Mutational analysis of a minibinder against a TnsA endonuclease N-terminal domain-containing protein

The target is a TnsA endonuclease N-terminal domain-containing protein from Hyphomicrobiales, and the sequence used may be a single domain of it. The site combines a helical face, a neighboring strand and nearby loops, with nonpolar side chains interspersed among arginines.

Target sequence: MCESLLENAMACLLECDPQVTAYREQPIGPTWHDRVRWRKGTARDFWVESPLGNLLVETKYTKDLADPEMRARLHDMAVSYRFRGIRMIVRTEKTIFAQPRLENCRILQRYANFGFDDVSWQPLTGLLAQRRGPMRVSEFAHVVEPKLRPFVIAALCHLALSGTVWFDMNVPINSSALVYWSRQ

Starting minibinder, 67 residues: MKKKSKKLLKKVEKANKKISKQVEKTLISDDDEDSAENQKRWKREKKDTKKALRMIKELEKRLKEEA

Backbone model:
């Protein structure tokens, strides 16, 4: 299986998680002990920063984890990294490829560069400040100028990438999806 | 090795086994790592690791003094 598919999908999930403040690909891990000797650190898949903590994340297919030597190496790295204050986890295709979350993230990313003009979209952002959610995507059409109605879902997806609003990522993003936010 | 140092070594070995077991349980993660429960667990596990490091440093000091 191609490891780049897992890594690409994991990056998409990280880009769409508003709790993730930064991430880096291919960080060089610290030295670690393999029960015989100290080993030079090599590139891991991701370093992830958040207000809730920092993670070193490795991606692996579940079939690769069936190899006990692979599991032992990952375990020994994780133990050594704990003593340096680094939490290491492994994510597999079971969570990385889970749907609809991955497709939802692809949809959000589609609108990362959406031209969100504060003046034109003020009726929508004003509504977010004045009342509590949730509301369906389709219901926002009533708030904006008619020329903007086709772009409501794009604007909401753009706002979700910054954490201004959010979707339940366990259901598909479409015109019926609920949009949540905190007042103001 | 003095009797006190052997006792501390056993405590260090027990702490290392605890940390290894914590890693074994949590390394392959299907859970949301941002949950409040996971944050509490990680904070507790960091405390266990710091305690183990302090014991390791003390053991190293005692063994150096005994040499």
């Amino acid at each position: 299986m191609c490891e780049s598919l897992l890594e690409n999908a994991m990056a998409c999930l990280l880009e769409c998680d508003p709790q993730v403040t930064a991430y880096r690909e291919q960080p060089i891990g610290p030295t670690w002990h393999d029960r015989v000797r100290w080993r030079k650190g090599t590139a891991r898949d991701f370093w992830v920063e958040s207000p809730l903590g920092n993670l070193l994340v490795e991606t692996k297919y579940t079939k690769d984890l069936a190899d006990p030597e692979m599991r032992a190496r990952l375990h020994d790295m994780a133990v050594s990294y704990r003593f340096r204050g680094i939490r290491m986890i492994v994510r597999t295709e079971k969570t990385i490829f889970a749907q609809p979350r991955l497709e939802n993230c692809r949809i959000l990313q589609r609108y990362a560069n959406f031209g969100f003009d504060d003046v034109s979209w003020q009726p929508l952002t004003g509504l977010l400040a004045q009342r509590r959610g949730p509301m369906r995507v389709s219901e926002f059409a009533h708030v904006v100028e008619p020329k903007l109605r086709p772009f409501v879902i794009a604007a909401l997806c753009h706002l979700a990438l910054s954490g201004t609003v959010w979707f339940d990522m366990n259901v598909p993003i479409n015109s019926s999806a609920l949009v949540y936010w905190s007042r103001q | 090795m003095k009797k006190k140092s052997k006792k501390l070594l056993k405590k260090v070995e027990k702490a290392n086994k605890k940390i290894s077991k914590q890693v074994e349980k949590t390394l392959i993660s299907d859970d949301d790592e941002d949950s409040a429960e996971n944050q509490k667990r990680w904070k507790r596990e960091k405390k266990d690791t710091k305690k183990a490091l302090r014991m390791i440093k003390e053991l190293e000091k005692r063994l150096k003094e005994e040499a």

All structures and all judgments of binding here come from computation, and none is measured.

In the starting model, both binder helices meet the target helix that carries H75, R82 and F83. The loop between them runs along the target strand spanning M88 to R91. Each round makes one mutation in the baseline, meaning the best design so far.

Round 1 tests S20A in the binder's first helix, where the serine hydrogen-bonds to target H75 through both side chain and backbone. The mutation is predicted to be harmless but brings no gain, so the baseline stands. Alanine keeps only the backbone bond, which suggests that the hydroxyl contributes little.

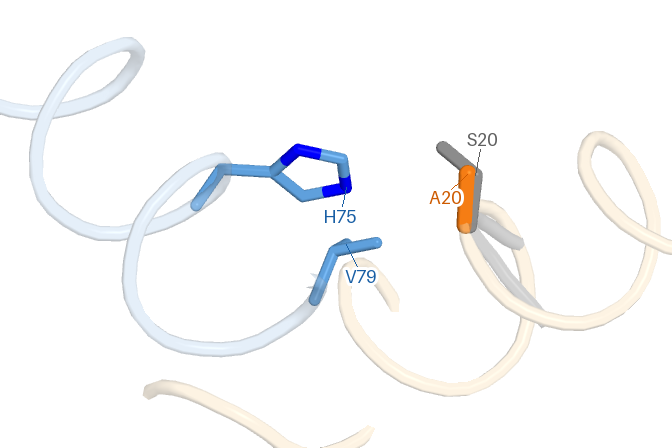
S20A is shown near target H75 and V79, with the old side chain gray, the new one orange and target residues blue. Dashes in these pictures mark polar contacts in a single prediction; a bond that most other predictions lack is treated as absent in the text.

Round 2 introduces L27E in the binder's loop. The leucine lies against target L74, H75, M88, I89 and V90, and shares a backbone hydrogen bond with V90. The calculation strongly disfavors this mutation. Glutamate finds no lasting contact, the binder shifts, and its first helix loses interactions with target H75 and R82. A charged group is probably too costly to bury in this largely nonpolar pocket.

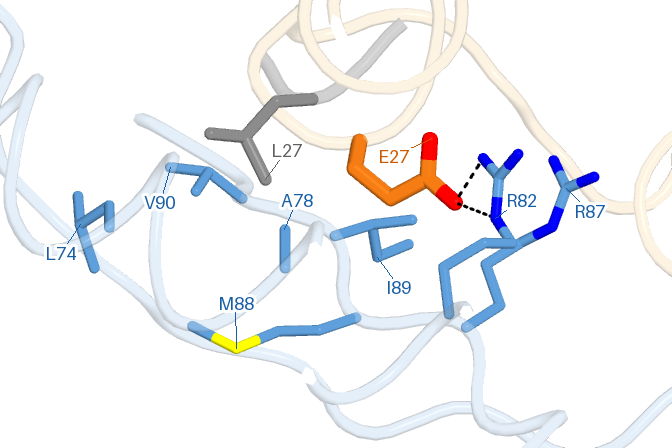
L27E is shown with target L74, A78, R82, R87, M88, I89 and V90.

In round 3, I19V shortens a first-helix residue that rests on target R82 and F83. The predicted effect is neutral, and the mutation is not kept. Valine still reaches both residues, apparently well enough, although binder Q22 loses its hydrogen bond to R82.

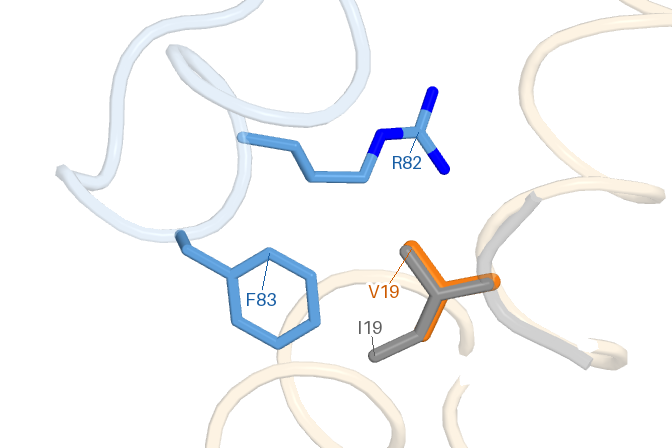
I19V is shown beside target R82 and F83.

Round 4 tries L27H, replacing the leucine lodged between the target's helix and strand. It is predicted to be very harmful. The binder can no longer be placed reliably, so no new contacts can be described. A rigid, polar ring may be a poor match for the space that leucine fills.

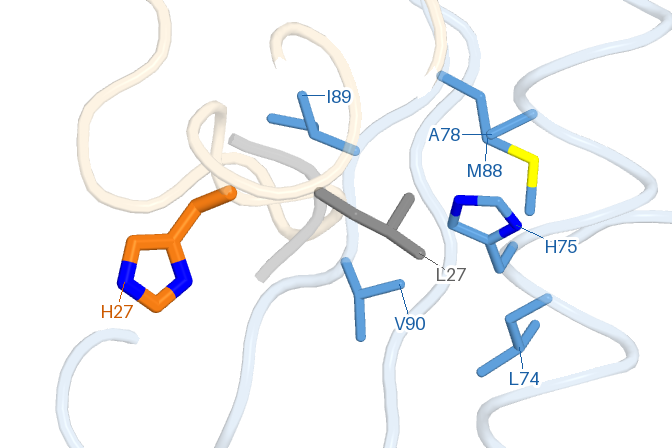
L27H is overlaid on the earlier pose, with target L74, H75, A78, M88, I89 and V90.

Round 5 makes K46M in the second helix, where the lysine has no persistent contact with the target. The calculation favors the mutation, and it enters the baseline. Methionine only grazes target R82 and G85, too lightly to explain the gain well. Removing a positive charge near R82 may be part of the benefit.

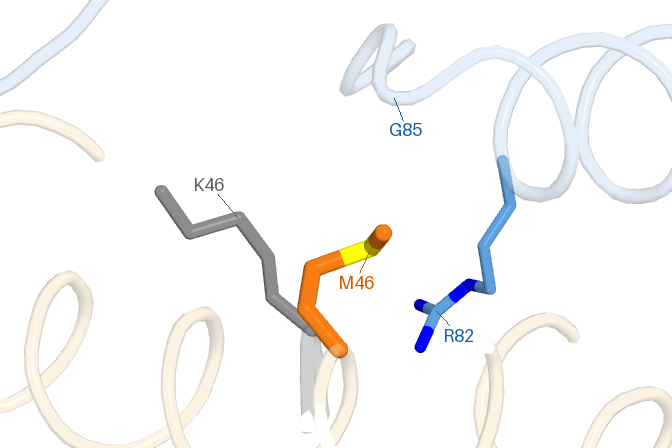
K46M is shown with target R82 and G85.

In round 6, L27A truncates the loop leucine, which in the new baseline touches target A78 as well as its earlier partners. The mutation is predicted to be harmful. Alanine retains the backbone bond to target V90 but none of the side-chain packing, and binder S29 loses its own bond to V90. New contacts from binder E24 and I28 to target R71 seem unable to offset a vacated pocket.

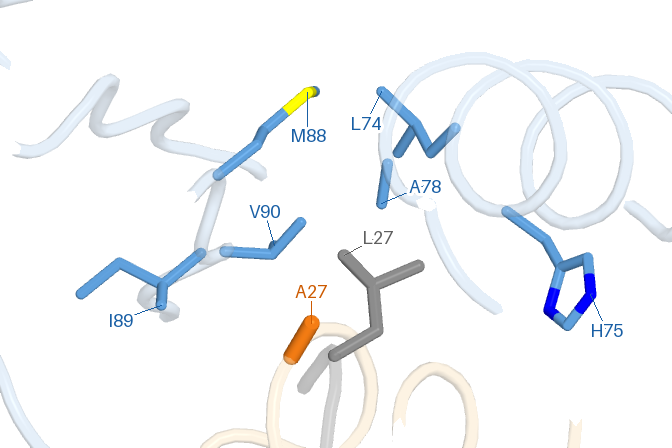
L27A is shown among target L74, H75, A78, M88, I89 and V90.

Round 7 replaces the same pocket-filling leucine with serine, L27S. This is heavily disfavored by the calculation, and no dependable bound arrangement emerges. Serine probably adds the cost of burying a hydroxyl to the loss of packing seen with alanine.

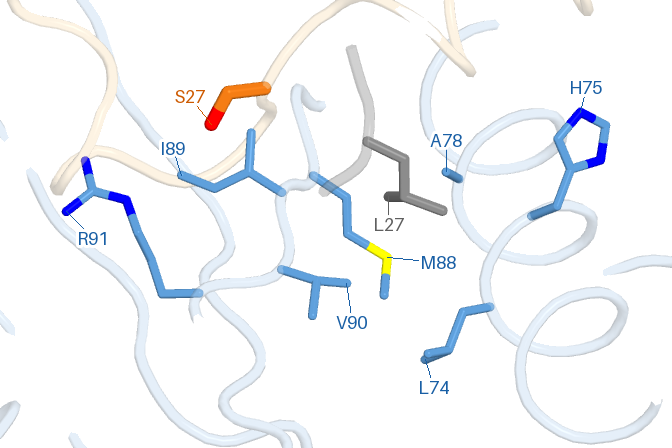
L27S is overlaid on the earlier pose, with target L74, H75, A78 and M88 to R91.

Round 8 tests E45I in the second helix, where the glutamate lies along target R82 and forms a salt bridge with it. The mutation is predicted to do substantial harm. Isoleucine merely brushes target V79, and the binder moves, breaking the bonds from its S20 to target H75 and the contact from its I19 to target F83. The charge pair may therefore help position the whole binder.

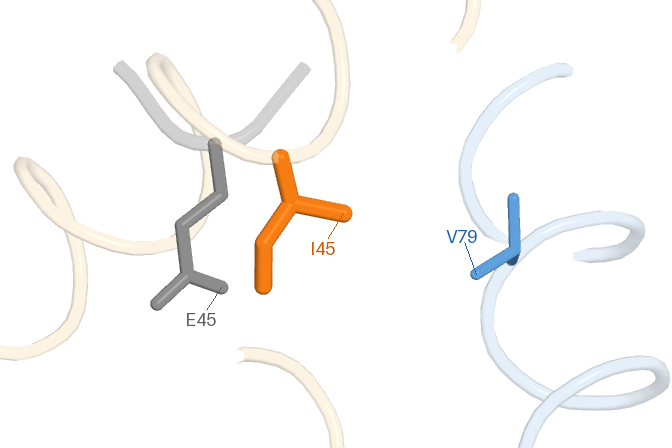
E45I is shown near target V79, with the old binder overlaid on the new pose.

In round 9, T49L enlarges a second-helix residue seated against target R82 and F83. The calculation disfavors it. Leucine touches the same pair, while binder W42 loses contact with target I86, Q22 its hydrogen bond to R82, and E45 its packing against R82. The longer side chain may crowd this part of the interface.

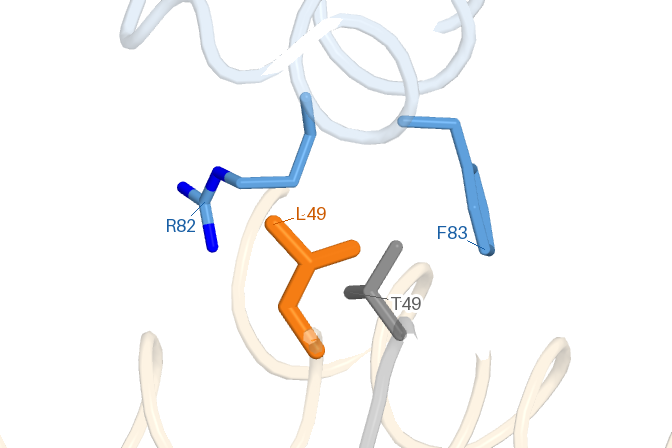
T49L is shown against target R82 and F83.

Round 10 makes L53I one helical turn farther along, where the leucine contacts target F83. The mutation is predicted to be harmful. Isoleucine still meets F83, but binder V23 parts from target R82 and binder S29 loses its backbone bond to target V90. Branching nearer the backbone may alter how the helix sits, though the local contacts offer no clear explanation.

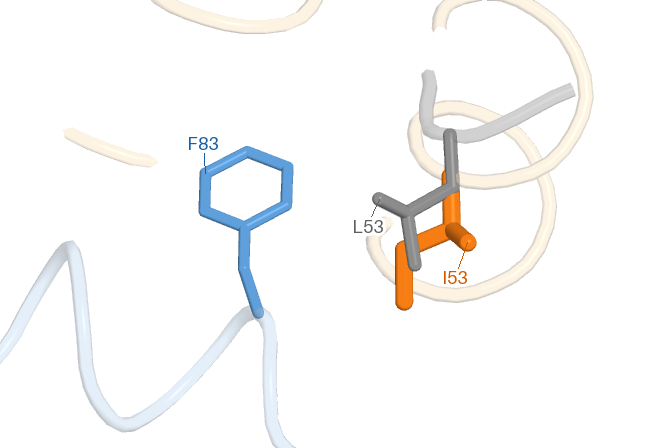
L53I is shown next to target F83.

Round 11 introduces I19A, at an isoleucine that touches target F83 in the current baseline. It is disfavored by the calculation. Alanine remains in contact with F83, so no lost partner accounts for the result. Since valine is tolerated in round 3, the position probably needs more nonpolar bulk than a methyl group supplies.

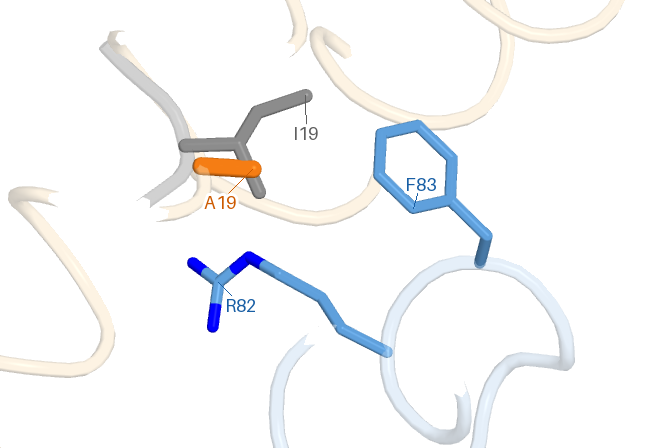
I19A is shown with target R82 and F83.

In round 12, L27V shortens the leucine that reaches from target L74, H75 and A78 across to M88, I89 and V90. The calculation disfavors the change. Valine preserves the backbone bond to V90, but its side chain meets only A78. Nonpolar character alone appears insufficient without the length to fill the pocket.

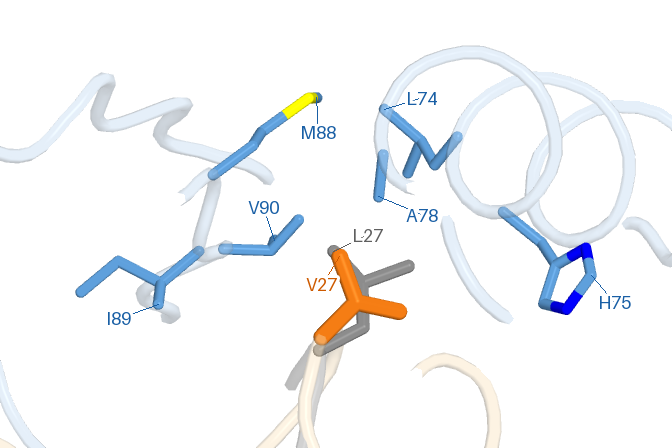
L27V is shown among target L74, H75, A78, M88, I89 and V90.

Round 13 tests S29G in the loop, where the serine touches target I89 and pairs its backbone with V90. The mutation is predicted to be harmless, with no advantage, and the baseline keeps serine. Glycine gives up the I89 contact, holds the V90 bond and adds a backbone hydrogen bond to target R91. This position seems to act mainly through its backbone.

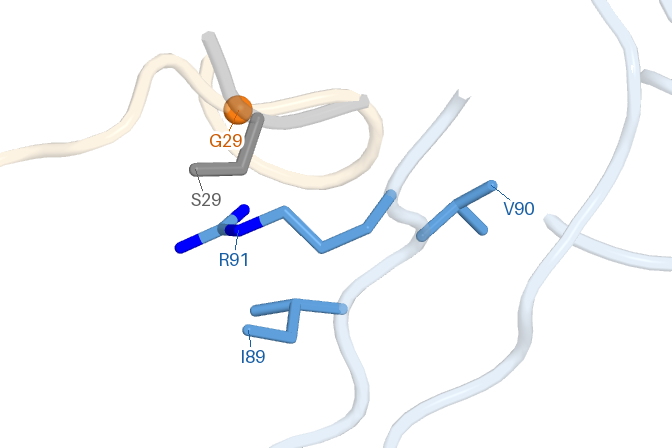
S29G is shown alongside target I89, V90 and R91.

Round 14 makes E45R, reversing the charge of the glutamate paired with target R82. This is predicted to be severely harmful. The salt bridge is gone, and the new arginine makes only glancing contact with R82. Repulsion may contribute, but the result with uncharged isoleucine points to the missing acid as the shared cause.

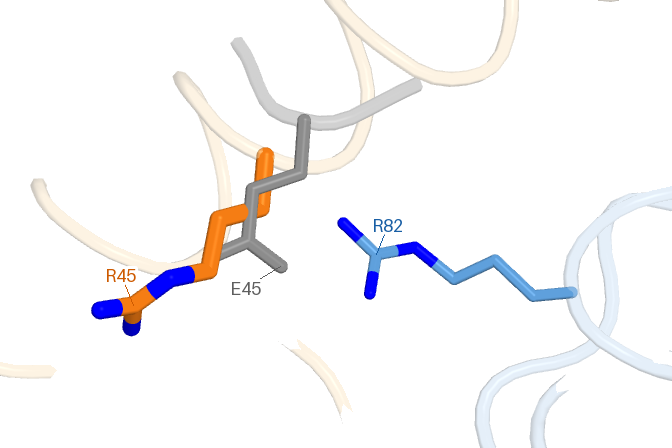
E45R is shown with target R82.

In round 15, T49V exchanges a hydroxyl for a methyl group on the threonine that rests on target R82 and F83. The mutation is predicted to be helpful and joins the baseline. Valine keeps both contacts, and binder T26 replaces Q22 as a hydrogen-bond partner of R82. Binder E45 stops packing against R82, as it does with T49L, but keeps its salt bridge. Valine probably suits the phenyl ring better than threonine while avoiding leucine's extra bulk.

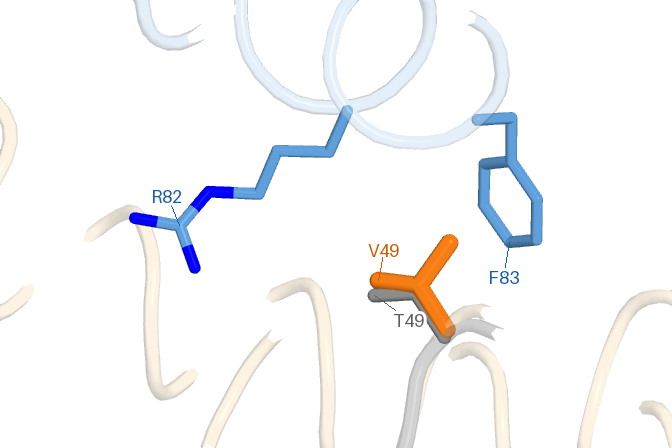
T49V is shown against target R82 and F83.

The best design overall carries K46M and T49V. It is favored over the start by the calculation, and its interface is predicted with confidence.

Final sequence: MKKKSKKLLKKVEKANKKISKQVEKTLISDDDEDSAENQKRWKREMKDVKKALRMIKELEKRLKEEA

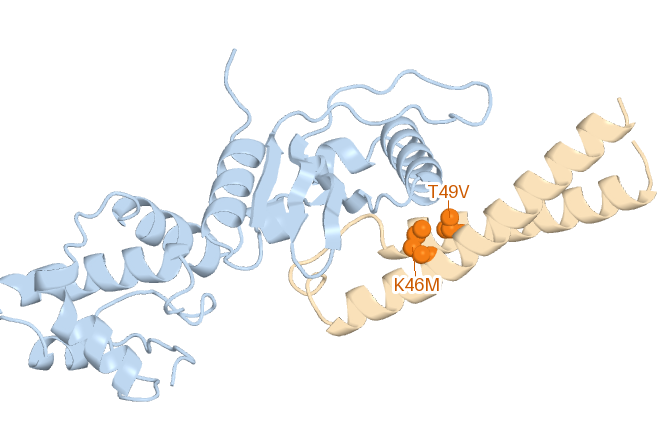
The final complex is shown with the target pale blue, the binder pale orange and the K46M and T49V side chains as orange spheres.

Against this target, the predictions favor two anchors on the binder: leucine at position 27, filling the pocket between the target's helix and strand, and glutamate at 45, paired with target R82. They also favor a loop whose backbone bonds to target V90 at positions 27 and 29. Around target F83, the preferred side chains are nonpolar and of particular shapes: isoleucine or valine at 19, valine at 49 and leucine at 53. Methionine is favored over lysine at 46, while the serine hydroxyls at 20 and 29 appear dispensable. Binder V23 and W42 also lie in the modelled interface, but their preferences are untested. The changes predicted to weaken binding, and so best avoided, are polar or shorter residues at 27, loss of the acid at 45, alanine at 19, leucine at 49 and isoleucine at 53.